Side-chain preferences of an antibody Fv modelled against a UPF0033 domain

The surface covered by the binder lay on a UPF0033 domain-containing protein from Betaproteobacteria. It comprised a loop bearing leucine, valine, cysteine and proline, the helix that followed it, and part of a second helix, so that nonpolar side chains were exposed among charged and polar ones. The binder was an antibody Fv with a heavy and a light chain.

Target sequence: MSEKHSYVLEVDASGLVCPLPILKAKKALSTIESGQVLKVITTDKNAIKDFQAFSAQTKNELVAQEVLGASTVHYLKRR

Starting design: VH: EVQLVQSGAEVKKPGSSVKVSCKASGGTFRHHGYSWVRQAPGQGLEWMGVIYPFIGKTNYAQKFQGRVTITADESTSTAYMELSSLRSEDTAVYYCARYQYSDTRISLVYWGQGTLVTVSS VL: NFMLTQPHSVSESPGKTVTISCTRSSGSIGSAAVQWYQQRPGSAPTTVIYEDSKRLSGVPDRFSGSIDSSSNSASLTISGLKTEDEADYYCQSLDEIRDVWVFGGGTKLTVL

All structures were computed, as was every judgement of whether a mutation helped, harmed or preserved binding; nothing was measured. Residues were numbered sequentially along each chain, not by an antibody scheme. Each variant was made from the current lead, initially the starting design, and compared with it.

Heavy K57->L, in CDR-H2, was predicted to weaken binding. The lysine had rested against target C18 and formed a salt bridge with target D50, whereas the leucine variant could not be placed reliably on the target. Leucine offers no charge to pair with an aspartate, which probably accounted for the loss.

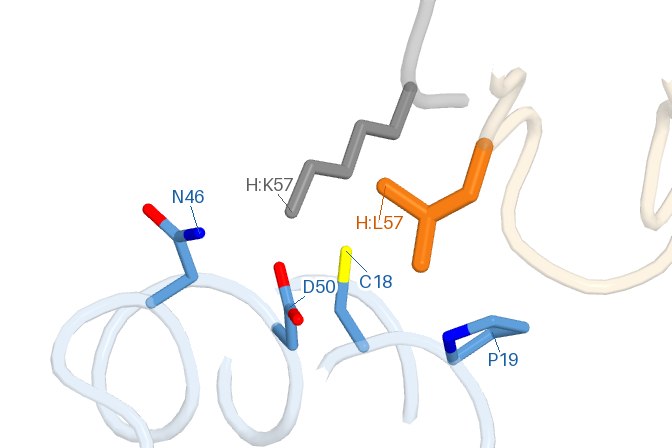
Heavy K57->L beside target C18, P19, N46 and D50, with the old side chain in gray, the new one in orange and target residues in blue. The close-ups each come from a single predicted structure, whose polar contacts are dashed; the discussion ignores those that don't recur across predictions.

Heavy Y52->V, in the same loop, came out behind in the prediction. The tyrosine had lain against target C18 and P19, and with valine the model found no dependable binding arrangement. Aromatic rings stack well on proline, and a short, branched side chain may have been unable to cover that surface.

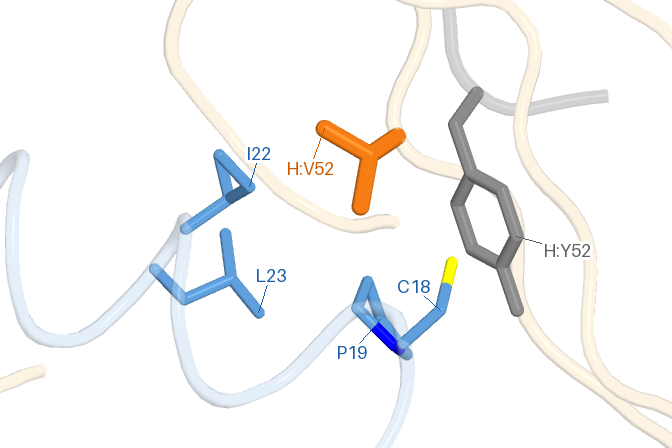
Heavy Y52->V with target C18, P19, I22 and L23.

With heavy F54->Q, also in CDR-H2, the Fv was less likely to bind, by the model. The phenylalanine had met a nonpolar cluster of target P19, I22 and L23. The glutamine complex was too uncertain for contacts to be assigned, but a polar amide was plausibly a poor partner for those hydrocarbon side chains.

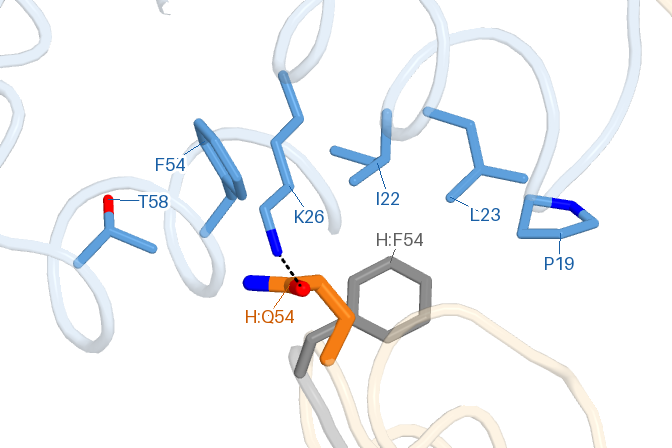
Heavy F54->Q among target P19, I22, L23, K26, F54 and T58.

The mutation heavy Y52->D was expected to weaken binding. The ring that had covered target C18 and P19 was gone, and no trustworthy pose emerged. Aspartate is small and costly to remove from water, so it probably suited this uncharged stretch of loop poorly.

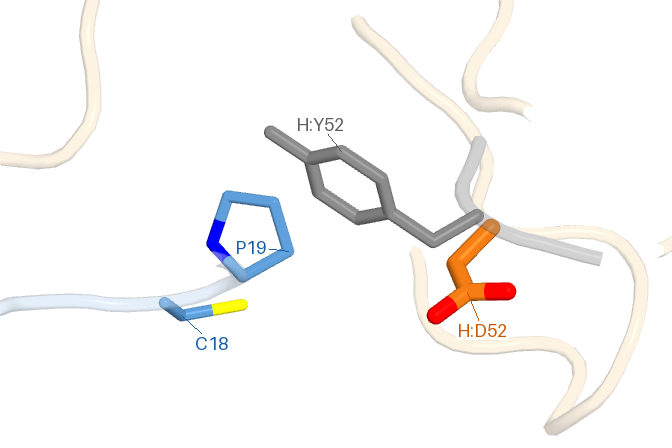
Heavy Y52->D, laid onto the pose of the earlier design, with target C18 and P19.

Light D99->K, in CDR-L3, left predicted binding about the same, and the starting design remained the current lead. The aspartate had only grazed target C18, while the lysine brushed target V17, C18, D44 and N46. These contacts were all marginal, and reversing the charge near target D44 brought no evident benefit.

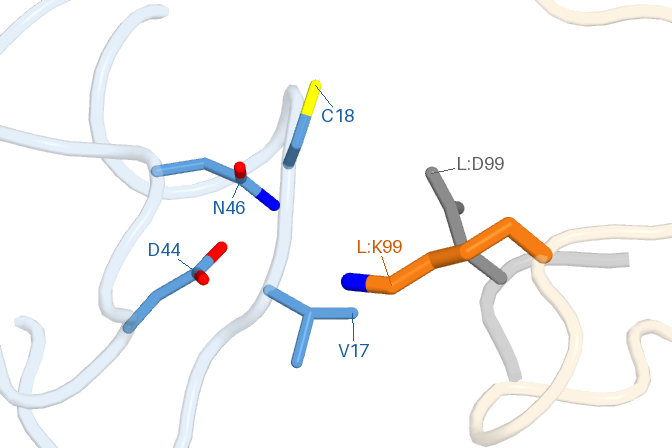
Light D99->K with target V17, C18, D44 and N46.

Light D99->Q came out ahead in the prediction and became the current lead. Glutamine kept the faint contact with target C18 and added equally faint ones with target V17 and N46. A neutral amide may have suited this edge of the site better than either charge, although such tenuous contacts did not fully explain the gain.

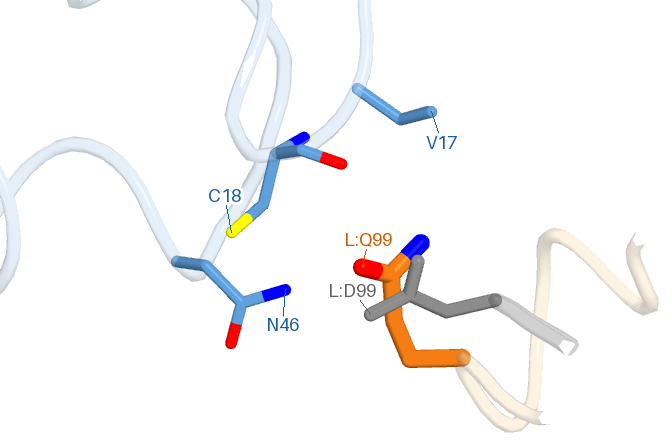
Light D99->Q with target V17, C18 and N46.

Heavy Y99->E, in CDR-H3, was predicted to strengthen binding greatly and was carried forward alongside light Q99. The tyrosine had made no consistent contact with the target, and the glutamate only skimmed target P19. Elsewhere, however, heavy I106 now reached target V17, and light Q99 settled against target N46. The benefit was therefore probably indirect, perhaps because replacing a bulky ring allowed the neighbouring loops to seat more closely.

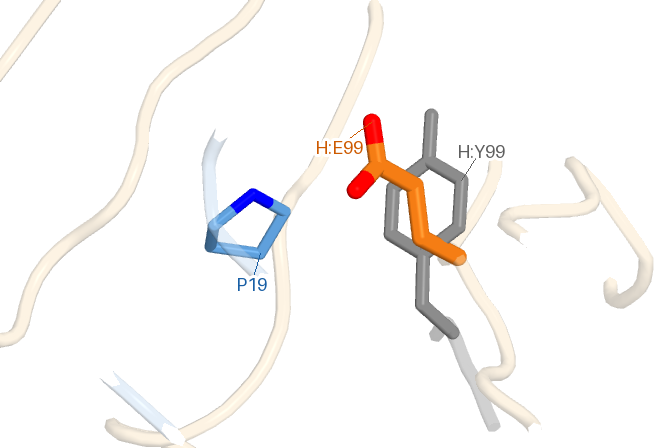
Heavy Y99->E with target P19.

Heavy Y101->R, further along CDR-H3, made the Fv far less likely to bind, by the model. In the current lead the tyrosine had spanned target P19, L20 and L23, whereas the arginine variant had no well-defined position on the target. A flexible, charged side chain presumably could not stand in for a broad ring on this nonpolar patch.

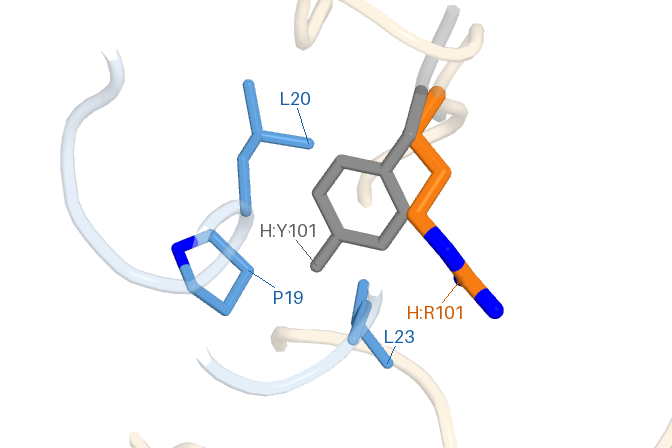
Heavy Y101->R with target P19, L20 and L23.

The variant carrying heavy K57->Y fell behind in the prediction. The tyrosine leaned on target K49 and formed a hydrogen bond with it, but the contact with target C18 and the salt bridge to target D50 were lost. Together with the leucine result, this suggested that the charge pair was worth more than anything either uncharged replacement offered.

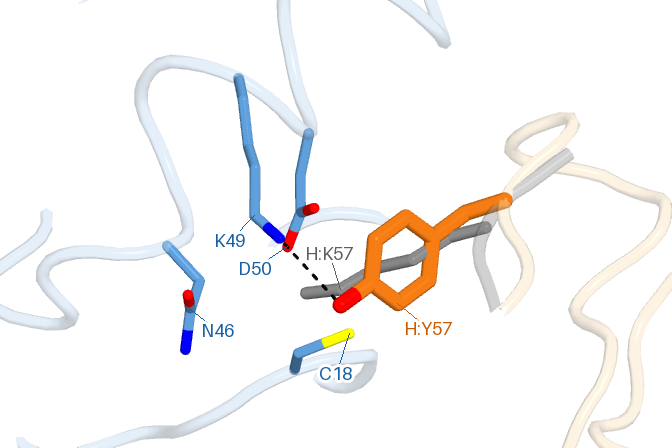
Heavy K57->Y with target C18, N46, K49 and D50.

For heavy I106->R, in CDR-H3, the model predicted weaker binding. The isoleucine had fitted against target V17, P19 and L20; the arginine instead lay along target C18 and hydrogen-bonded to its backbone. Light Q99 also exchanged its contact with target N46 for a hydrogen bond to target D44. The new polar interactions apparently did not repay the lost nonpolar packing.

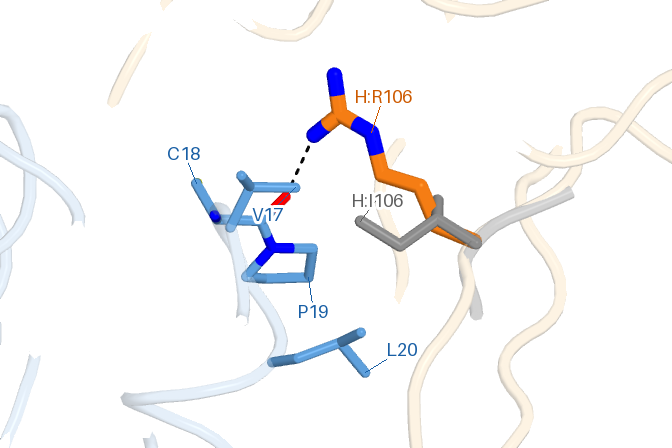
Heavy I106->R with target V17, C18, P19 and L20.

At the adjacent position, heavy R105->T lowered the modelled likelihood of binding. Both side chains made only glancing contact with target L20, so the local contacts did not explain the result. Heavy I106 lost its hold on target V17, however, as did light Q99 on target N46. These were the contacts that had appeared with heavy E99, which hinted that the arginine supported the same loop arrangement.

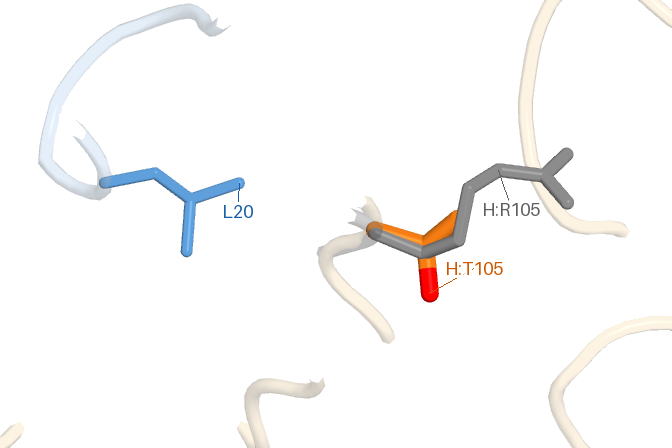
Heavy R105->T with target L20.

Heavy I55->K, in CDR-H2, came out far behind in the prediction. The isoleucine had bridged the two helices, touching target I22 on one and target D50 and F54 on the other. With lysine, no reliable complex was obtained. Despite the nearby aspartate, this site seemed to require a nonpolar side chain, probably because a charge would have been partly buried.

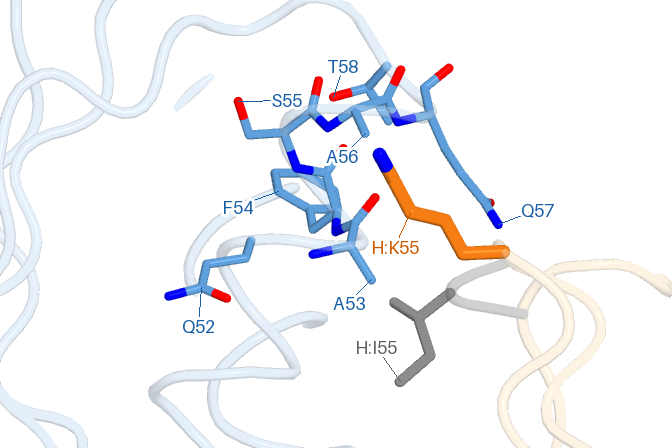
Heavy I55->K, laid onto the pose of the earlier design, with target residues Q52 to T58.

Heavy F54->I was predicted to strengthen binding and joined light Q99 and heavy E99 in the current lead. The phenylalanine had by then been contacting target I22 and L23, and the isoleucine met target I22 and K26. Heavy H31 gained contact with target L23, heavy I55 reached target A53, and heavy D103 formed a backbone hydrogen bond with target K24. Against this, contacts were lost between heavy K57 and target C18, heavy I106 and target P19, and light Q99 and target N46. A smaller side chain that was still nonpolar may have let the Fv shift into a better overall fit.

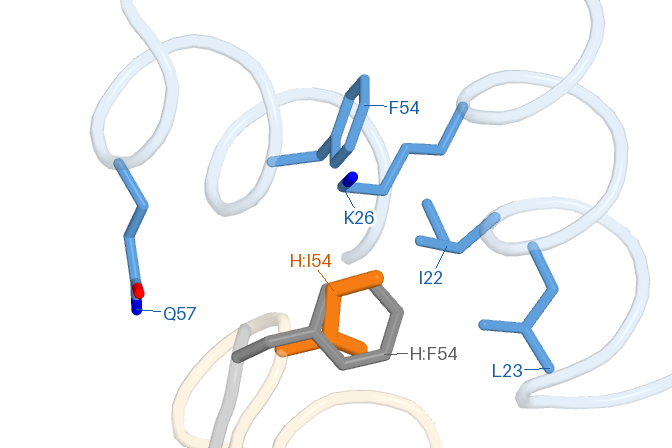
Heavy F54->I with target I22, L23, K26, F54 and Q57.

By the model, the heavy Y52->M variant was less likely to bind. Methionine touched target C18 and P19 just as tyrosine had, so the contacts alone did not distinguish them. Since valine and aspartate had also fallen behind, the flat, rigid ring of tyrosine was probably what this position favored.

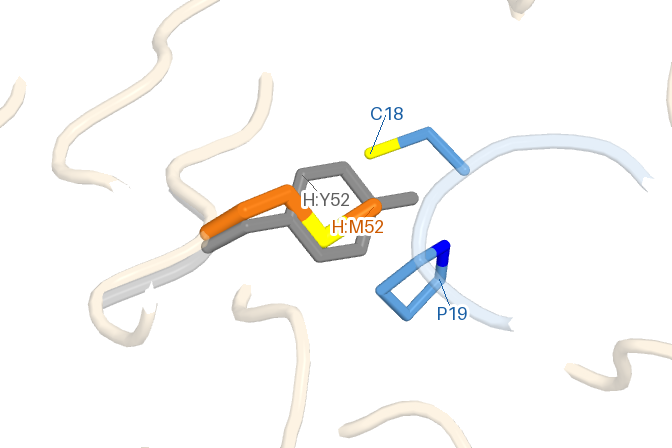
Heavy Y52->M with target C18 and P19.

A large loss of binding was predicted for heavy I55->D. The isoleucine had nestled among target I22, D50, A53 and F54, with a backbone hydrogen bond to target Q57, but the placement of the aspartate variant was uncertain. Repulsion from target D50 may have contributed. Because lysine had also fared very badly, the simpler inference was that neither charge could replace the nonpolar packing.

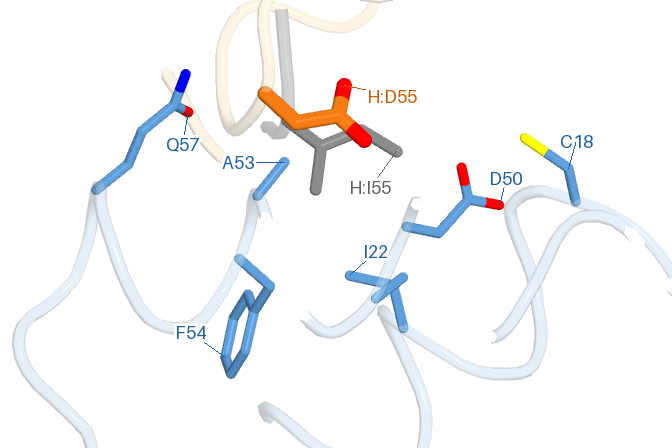
Heavy I55->D with target C18, I22, D50, A53, F54 and Q57.

Heavy I54->H finished far behind the current lead in the prediction. Histidine kept the contact with target I22 but not that with target K26. Although heavy K57 returned to target C18, the contacts that heavy H31, I55 and D103 had gained with the isoleucine all disappeared. As with glutamine, a more polar side chain appeared ill suited to this face of the helix.

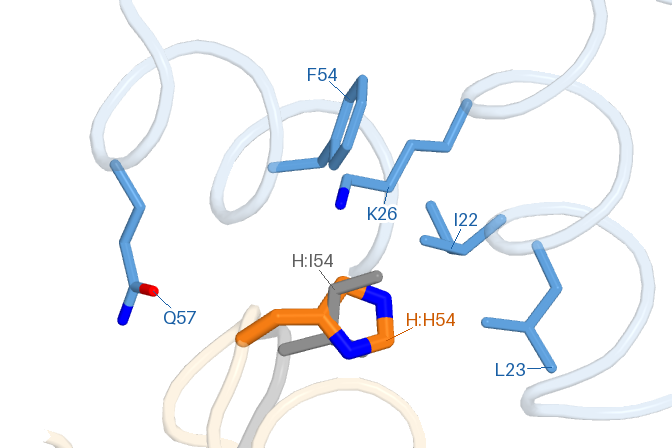
Heavy I54->H with target I22, L23, K26, F54 and Q57.

The best design of the series thus carried light D99->Q + heavy Y99->E + heavy F54->I. It came out far ahead of the starting design in the prediction, and its interface was modelled with confidence.

Final design: VH: EVQLVQSGAEVKKPGSSVKVSCKASGGTFRHHGYSWVRQAPGQGLEWMGVIYPIIGKTNYAQKFQGRVTITADESTSTAYMELSSLRSEDTAVYYCAREQYSDTRISLVYWGQGTLVTVSS VL: NFMLTQPHSVSESPGKTVTISCTRSSGSIGSAAVQWYQQRPGSAPTTVIYEDSKRLSGVPDRFSGSIDSSSNSASLTISGLKTEDEADYYCQSLDEIRQVWVFGGGTKLTVL

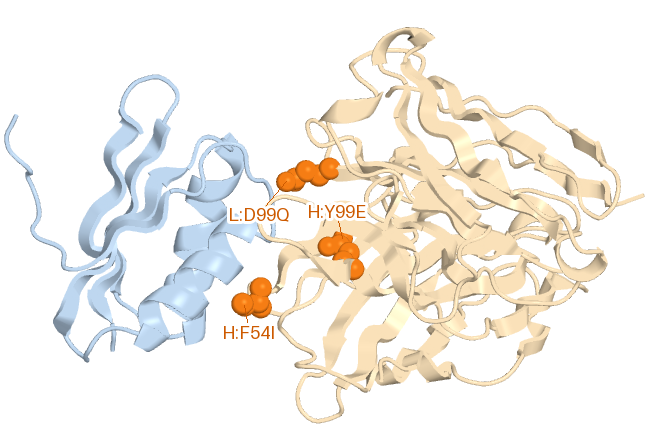
The whole final complex, with the target in pale blue, the binder in pale orange and the side chains that differ from the start as orange spheres.

Overall, the predictions favored a binder that covered the target's nonpolar loop and helix surfaces with aromatic and aliphatic side chains from CDR-H2 and CDR-H3. Tyrosine was preferred at heavy 52, over target C18 and P19, and at heavy 101, over target P19, L20 and L23. Isoleucine was preferred at heavy 54, against target I22 and K26, at heavy 55, between the helices, and at heavy 106, against target V17 and L20. Around this core, heavy K57 paired with target D50, and a neutral glutamine at light 99 hydrogen-bonded to target N46 in the final model. Heavy D103 formed a salt bridge with target K24, although that position was never varied. Glutamate at heavy 99 and arginine at heavy 105 were also favored despite little direct contact, possibly because they shaped CDR-H3. The changes to avoid, by the same predictions, were placing charged or polar side chains in the nonpolar core, removing the ring at heavy 52, and giving up the positive charge opposite target D50.